# Shaping a Two-Helix Minibinder Against BglII

A protein surface that mixes charged and nonpolar side chains poses a chemical problem: a binder must cover the greasy parts without stranding polar groups away from water. Here the surface belongs to the restriction endonuclease BglII, and the binder is an 80-residue minibinder that engages it with two helices.

Target sequence: MAGLDAVSINLWPSFVEKVQDVVRAGLERLAVDAGKNGFGACCENDLNRELFFRMRRIAANRHKLLLSLSPCPALCREHTWNLVPVNEANNQPSPDDPERTPRENKRPDFQWSFQDDQAVDLDRATRTYVVECKRLGQAIGTWIFNMNYVAQGVRRYIDKSHLYGKDDIGGCMIGYIQSMDVETIWTEVDQQLNMAGYERLPKPSPFPGSSVLHFASHDLTRLDSSSPFQLNHVWVDLR

Starting binder: SLEKRNLLRFLDSPRPHFLRIIAEARAQVRRHRARAARAGGDAGERRVRRLDADLDILDALERQFMKNFRQTKAKVRAMP

Predicted starting complex, target first:
Amino acid sequence: MAGLDAVSINLWPSFVEKVQDVVRAGLERLAVDAGKNGFGACCENDLNRELFFRMRRIAANRHKLLLSLSPCPALCREHTWNLVPVNEANNQPSPDDPERTPRENKRPDFQWSFQDDQAVDLDRATRTYVVECKRLGQAIGTWIFNMNYVAQGVRRYIDKSHLYGKDDIGGCMIGYIQSMDVETIWTEVDQQLNMAGYERLPKPSPFPGSSVLHFASHDLTRLDSSSPFQLNHVWVDLR
Amino acid sequence: SLEKRNLLRFLDSPRPHFLRIIAEARAQVRRHRARAARAGGDAGERRVRRLDADLDILDALERQFMKNFRQTKAKVRAMP
Repeated sequence: MAGLDAVSINLWPSFVEKVQDVVRAGLERLAVDAGKNGFGACCENDLNRELFFRMRRIAANRHKLLLSLSPCPALCREHTWNLVPVNEANNQPSPDDPERTPRENKRPDFQWSFQDDQAVDLDRATRTYVVECKRLGQAIGTWIFNMNYVAQGVRRYIDKSHLYGKDDIGGCMIGYIQSMDVETIWTEVDQQLNMAGYERLPKPSPFPGSSVLHFASHDLTRLDSSSPFQLNHVWVDLR
Repeated sequence: SLEKRNLLRFLDSPRPHFLRIIAEARAQVRRHRARAARAGGDAGERRVRRLDADLDILDALERQFMKNFRQTKAKVRAMP
């Protein structure tokens, strides 16, 4: 097979970047609206729902932009990408995963699916990008948010019972900052990472052009799946 | 506006991504073309002509994308 039909290009990184745009734009809109309407202190499920509605609207707008850019809709496939997240759907482990049944019973907060038309193994033709959300800030009673961010969030990309992101090389944690400054949150989260034996997180830095987003990343070692696994952290200031 | 700023930021990624994809496709087609040229003969010459037509298609796709991109970005810049 020669010519254009034989061209093989990995489009997954481009898809992930567009998903990351939808996440950032959604979080920025969430922060503005939470400030105006006073819902920044809501529980995680309510914040996830508000974020979902904003990302869905943004994804629809991005689909229209990608269509308008396409030089020939029949030949260019970027407008067919599904940038609308699936909210709280079952995890998508590999079909031959010996832990498939327990992992299918887990529900990441958001996931996106990408059809990899270059996959040789059709059972691995669909790739997923997983996003988990947790609240950050001062403990309320026995609820210690900055500890749970690691124990109930980051751990889900590593432990055998969840293994979010399956064989893919990256995923994202969203942190809803409801109290405390970023440096204090980071110190507590990073200490919890260290205590759990996970790779340290650099202090999140302001995202360029944003007054409400901070970001950092680290590469996780995963013994039972793809490694290194790049975990992106996006923290939104809802204070 | 937040929407306009986010749309302009979104548009910063599709152009370099599309151009990178086209460059990689062009490189792959050129490698096949070199192989066909080395093989030679009537079959090799037919294969070279087909691959040259494929390169022309890639050039046309790039030109159309850039036209669409400039028009779309101009529309976003004109938003309130």

All structures and outcomes here are computed by a structure prediction model, not measured in an assay. Each trial substitutes residues in the incumbent, the best binder so far, and is judged against it.

## Helix 2 and the start of helix 1

Trial 1 makes Q64D in helix 2, where the glutamine rests against target Pro71. The substitution is predicted to destabilize binding. Aspartate only grazes the proline, while binder His17 trades target Glu17 for Glu78. A short, charged side chain probably covers the nonpolar ring poorly, and the starting design remains the incumbent.

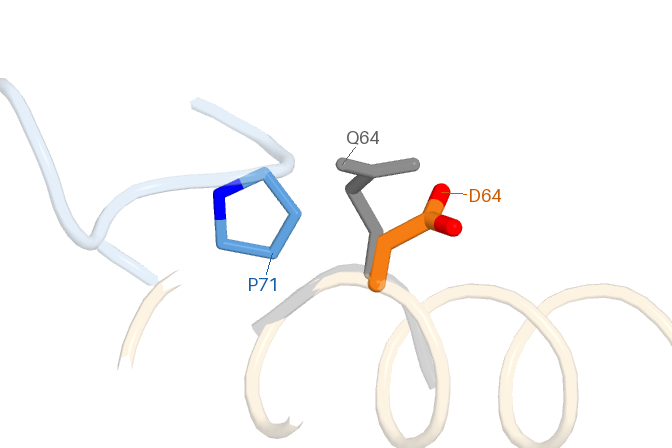
Q64D beside target Pro71, with the old side chain gray, the new one orange and target residues blue. The close-ups each come from a single predicted structure, whose polar contacts are dashed; the text follows the consensus of the predictions, so the two can differ.

Trial 2 makes L7D in helix 1, replacing a leucine that only brushes target Asn61, Arg62 and Leu65. In the model, this helps binding. Aspartate hydrogen-bonds to Asn61, forms a salt bridge with Arg62 and packs against Leu65. Nearby, binder Glu3 gains a salt bridge to target Arg29, and binder Asn6 gains hydrogen bonds. A carboxylate seems to suit these polar neighbors, and L7D is carried forward.

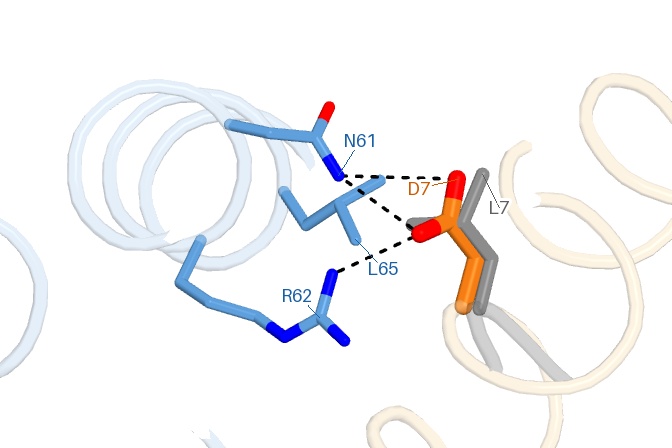
L7D with target Asn61, Arg62 and Leu65.

Trial 3 tries Q64K, again at the glutamine on target Pro71. Relative to the incumbent, predicted binding is about the same. Lysine keeps the contact, probably because its methylene groups reach the ring as glutamine's do. It is not adopted in this trial.

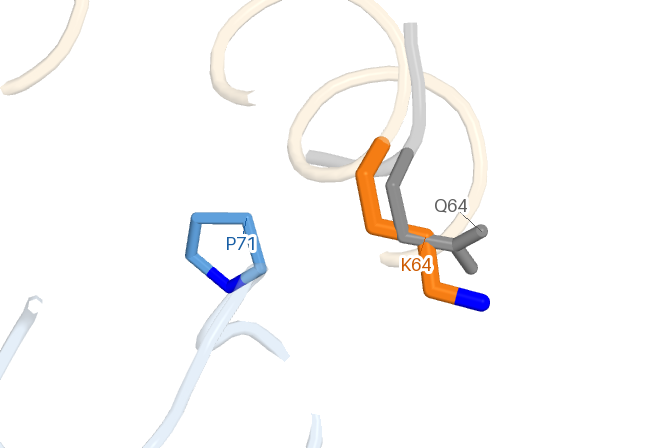
Q64K beside target Pro71.

Trial 4 combines N6G, D7L and Q64K. Asn6 touches target Ala25 and hydrogen-bonds to Glu28 and Arg62, Asp7 engages Asn61, Arg62 and Leu65, and Gln64 meets Pro71. The variant's computed binding falls far short of the incumbent's. Gly6 keeps only the backbone bond to Arg62, Leu7 keeps only Leu65, and the Glu3 salt bridge disappears. Since Q64K alone is neutral, the dismantled polar network is the likely cause.

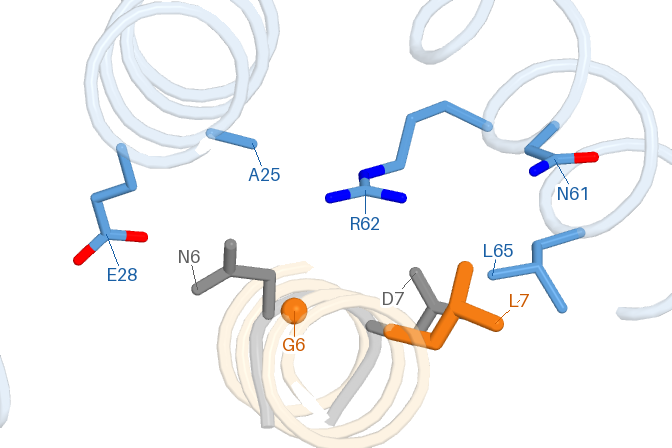
N6G and D7L with target Ala25, Glu28, Asn61, Arg62 and Leu65.

## Along the length of the interface

Trial 5 combines L2A, I21V and N68Q. Leu2 lies against target Glu28 and Arg29, Ile21 against Ile9, and Asn68 hydrogen-bonds to the backbone of Leu69 and Ser70. The prediction flags a possible large loss of affinity. No reliable bound arrangement emerges, so reduced packing and altered hydrogen-bond reach cannot be told apart as causes.

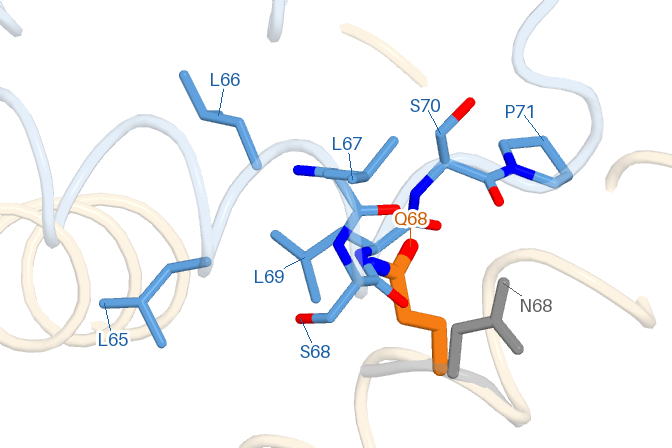
N68Q, laid onto the earlier design's pose, near target Ser68, Leu69, Ser70 and Pro71.

Trial 6 combines H17D, H32F and Q64K. His17 touches target Ser14, His32 has no steady partner, and Gln64 meets Pro71. With these substitutions, predicted binding goes up. Asp17 hydrogen-bonds to Ser14 and pairs with target Lys18, despite the like charge of target Glu17 nearby. Phe32 packs on target Ala6, and Lys64 retains Pro71. Either new contact could explain the gain, and all three substitutions enter the incumbent.

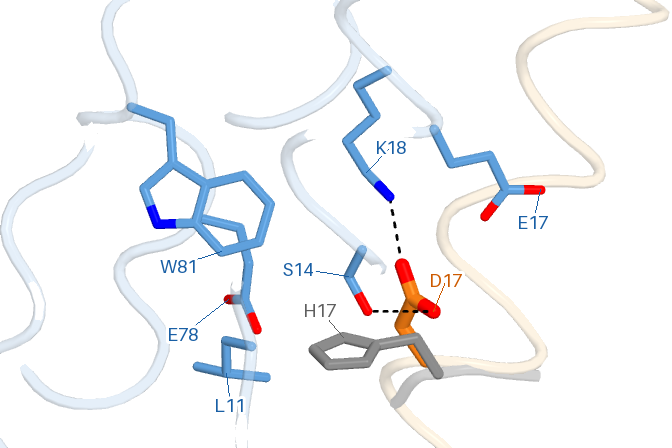
H17D with target Ser14, Glu17 and Lys18 among its neighbors.

Trial 7 makes F10Y in helix 1, where the phenylalanine nestles among target Asp21, Arg62, Leu65 and Leu66. This is predicted to be strongly destabilizing for binding. Tyrosine touches Lys18, Arg62 and Leu65 and hydrogen-bonds to the Arg62 backbone, but leaves Asp21 and Leu66. Accommodating the hydroxyl may unseat the ring, a cost that new contacts from binder Arg9 and Arg20 do not repay.

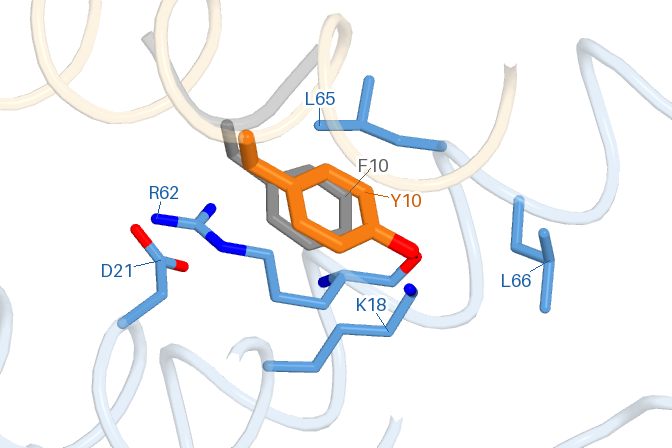
F10Y among target Lys18, Asp21, Arg62, Leu65 and Leu66.

Trial 8 combines F10N, Q28E and F32L. Phe10 fills the same site, while Gln28 skims target Ala6 and Phe32 packs against it. The set badly hurts computed binding. The model cannot place the binder with confidence; losing two aromatic rings is a plausible reason, though no substitution is isolated.

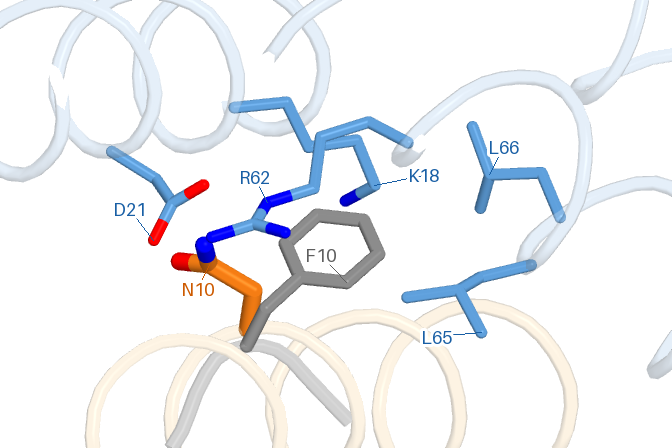
F10N, laid onto the earlier design's pose, among target Lys18, Asp21, Arg62, Leu65 and Leu66.

Trial 9 makes E3A, at the helix 1 glutamate paired with target Arg29. Relative to the incumbent, the variant is expected to bind far worse. Alanine finds no steady partner, although binder Leu61 picks up target Cys72. The salt bridge probably helps secure this end of the helix.

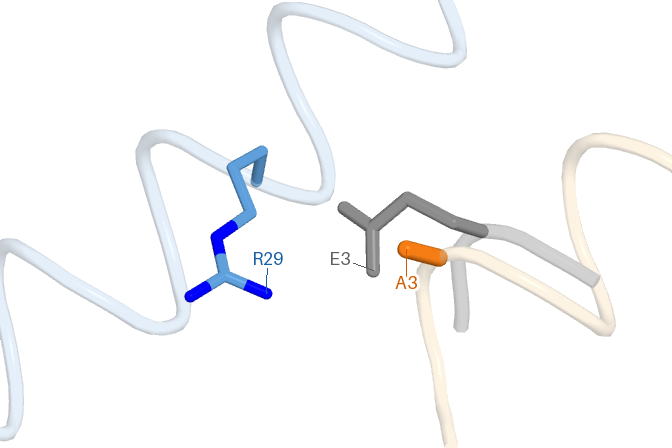
E3A beside target Arg29.

Trial 10 combines R20H, A25Y and N68M. Arg20 hydrogen-bonds to target Ser14, Ala25 lightly touches Val7, and Asn68 bonds to the backbone of Leu69 and Ser70. In predicted binding, the variant greatly underperforms the incumbent. It yields no trustworthy complex. Methionine cannot reproduce the amide's hydrogen bonds and tyrosine may crowd the interface, but the cause is unresolved.

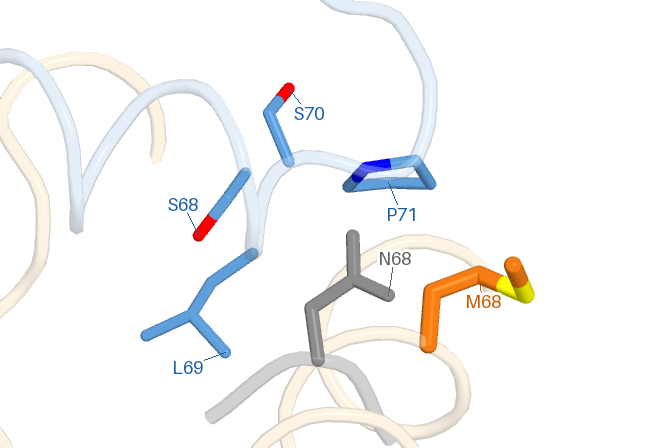
N68M near target Ser68, Leu69, Ser70 and Pro71.

## The first turns of helix 1

Trial 11 makes N6Y, where the asparagine contacts target Ala25, Glu28 and Arg62. The calculation warns of a possible large drop in affinity. The binder's placement becomes uncertain, perhaps because a bulky ring cannot fit where the small amide hydrogen-bonds to Glu28.

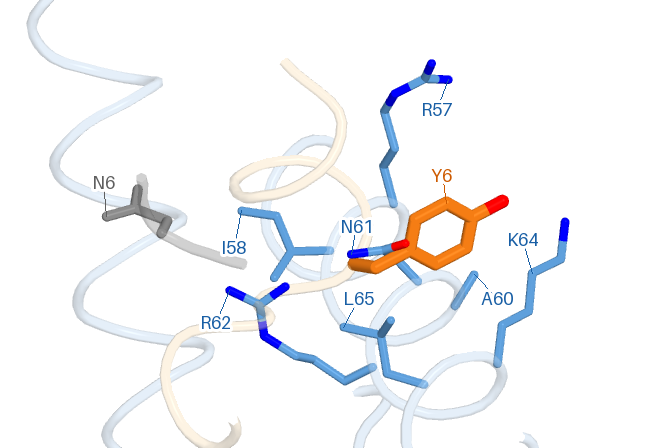
N6Y, laid onto the earlier design's pose, near target Asn61, Arg62 and Leu65.

Trial 12 makes F10L, at the ring lodged among target Asp21, Arg62, Leu65 and Leu66. With leucine here, predicted binding goes down sharply. It retains Asp21 and Arg62 but loses both target leucines. Together with F10Y, this suggests that the site needs a large, flat side chain with no polar tip.

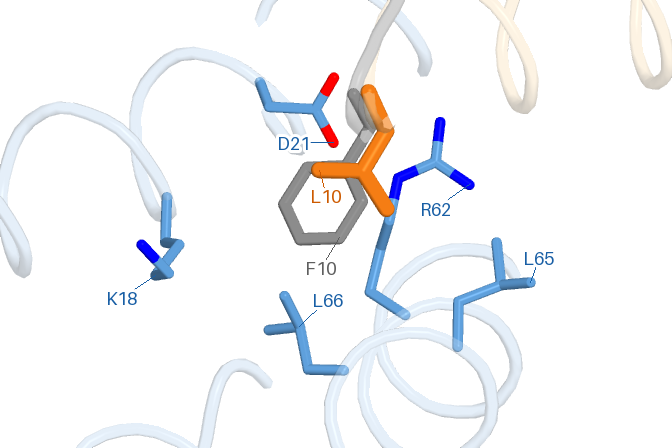
F10L among target Lys18, Asp21, Arg62, Leu65 and Leu66.

Trial 13 combines N6D, A25T and Q28R. Asn6 contacts target Ala25, Glu28 and Arg62, while binder Ala25 and Gln28 just reach target Val7 and Ala6, respectively. The combination is computed to destabilize binding greatly. The binder shifts, Asp6 pairs with target Arg29, and neither Thr25 nor Arg28 holds a contact. The Glu3 and Asp17 salt bridges vanish, as does packing between binder Leu58 and target Leu4. Repulsion between Asp6 and target Glu28 could contribute.

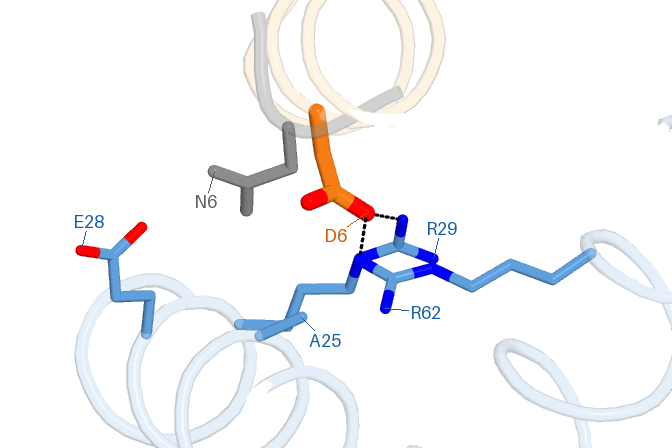
N6D with target Ala25, Glu28, Arg29 and Arg62.

## The wider binding face

Trial 14 tests A25T alone, at the alanine that grazes target Val7. It neither helps nor hurts predicted binding. Threonine packs against the valine to no evident benefit and is not kept. Its neutrality points toward N6D or Q28R as the problem in trial 13.

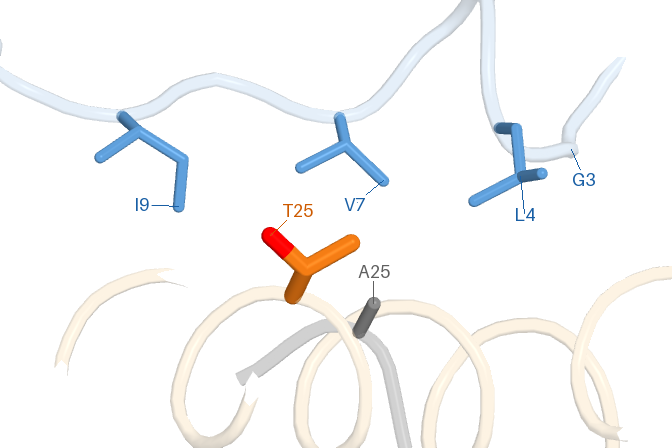
A25T near target Gly3, Leu4, Val7 and Ile9.

Trial 15 makes F69H in helix 2, where the phenylalanine leans on target Leu69. The model expects this variant to bind much worse than the incumbent. No dependable complex is obtained. A smaller, polar ring is probably a poor cover for the leucine.

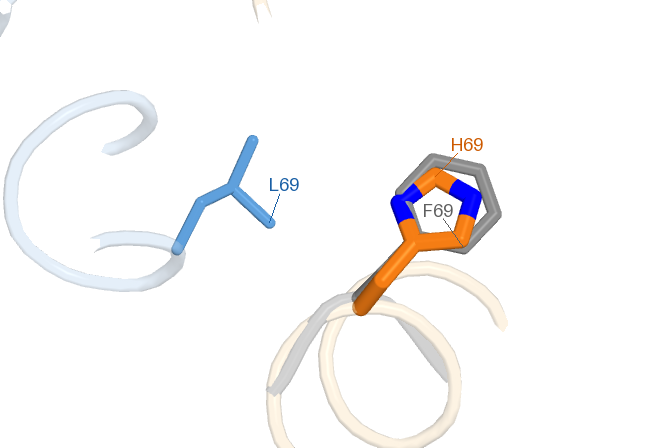
F69H, laid onto the earlier design's pose, beside target Leu69.

Trial 16 combines F10L, F18L and I57W. Phe10 occupies its site by target Leu65 and Leu66, Phe18 rests on target Pro71, and Ile57 has no steady partner. The variant's computed binding trails the incumbent's by a wide margin. Its position on the target is unresolved, and because F10L alone carries a large penalty, the other two cannot be judged.

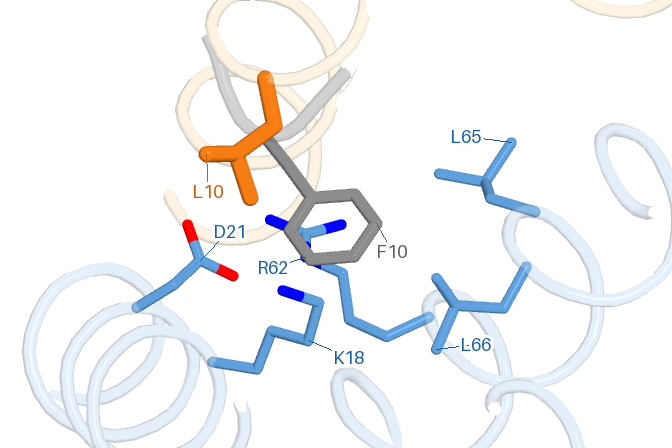
F10L, laid onto the earlier design's pose, with target Lys18, Asp21, Arg62, Leu65 and Leu66.

Trial 17 makes D17S, at the helix 1 aspartate that engages target Ser14 and Lys18 close to Glu17. The prediction signals a possible loss of affinity. Serine preserves the hydrogen bond to Ser14 but gives up the packing and the salt bridge. Those contacts apparently outweigh any repulsion from Glu17, and Asp17 stays.

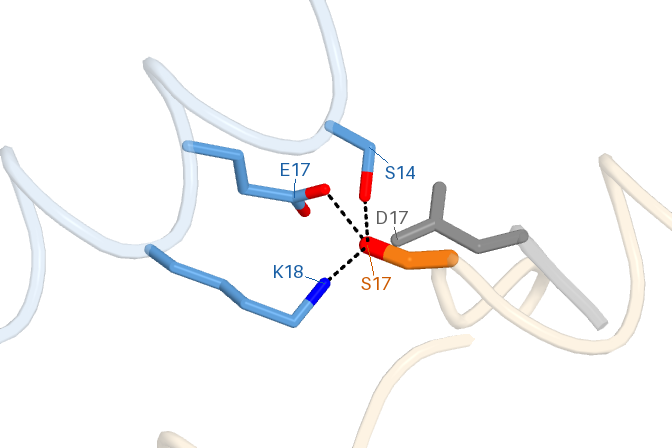
D17S with target Ser14, Glu17 and Lys18.

Trial 18 makes P14D in helix 1, where the proline touches target Leu69. With this substitution, predicted binding goes up. Aspartate keeps that contact, forms a salt bridge with target Lys18 and hydrogen-bonds to His79. Binder Phe18 also gains target Cys76 and His79, and binder Ile21 gains Glu78. Charge complementarity is a likely reason, though removing proline may also let the helix settle differently. P14D is carried forward.

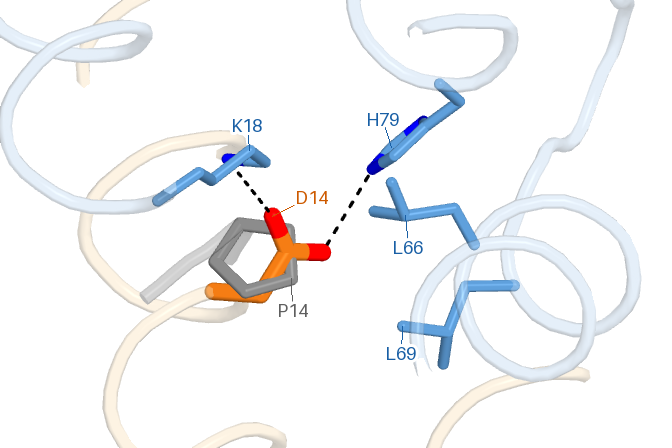
P14D with target Lys18, Leu66, Leu69 and His79.

## What the target favors

The best design carries L7D, P14D, H17D, H32F and Q64K. Its complex is modelled confidently, and it is predicted to bind far better than the starting design.

Final binder: SLEKRNDLRFLDSDRPDFLRIIAEARAQVRRFRARAARAGGDAGERRVRRLDADLDILDALERKFMKNFRQTKAKVRAMP

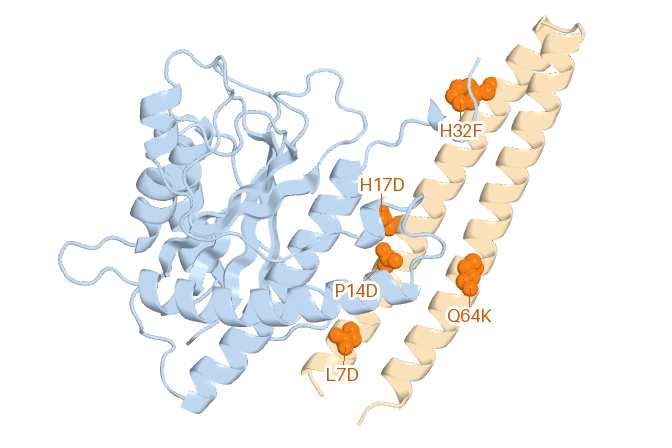
The final complex, with the target pale blue, the binder pale orange and side chains that differ from the start shown as orange spheres.

The predictions favor acidic binder residues placed opposite the target's basic ones: Glu3 at Arg29, Asp7 at Arg62, and Asp14 and Asp17 at Lys18. They also favor phenylalanine at binder position 10, against target Leu65 and Leu66, and at position 69, against target Leu69. Position 6 does best with asparagine, whose small, neutral amide hydrogen-bonds to target Glu28.

Binder Phe18, Phe32 and Asn68 make plausible supporting contacts, but none is varied alone. Position 25 tolerates alanine or threonine, and position 64 accepts glutamine or lysine, both long enough to reach target Pro71.

The models argue against removing the charges at binder positions 3, 7 and 17, putting tyrosine or leucine at 10, and introducing tyrosine at 6, histidine at 69 or aspartate at 64. Added negative charge appears useful where the target offers a positive partner, while its leucine patches are best covered by nonpolar rings.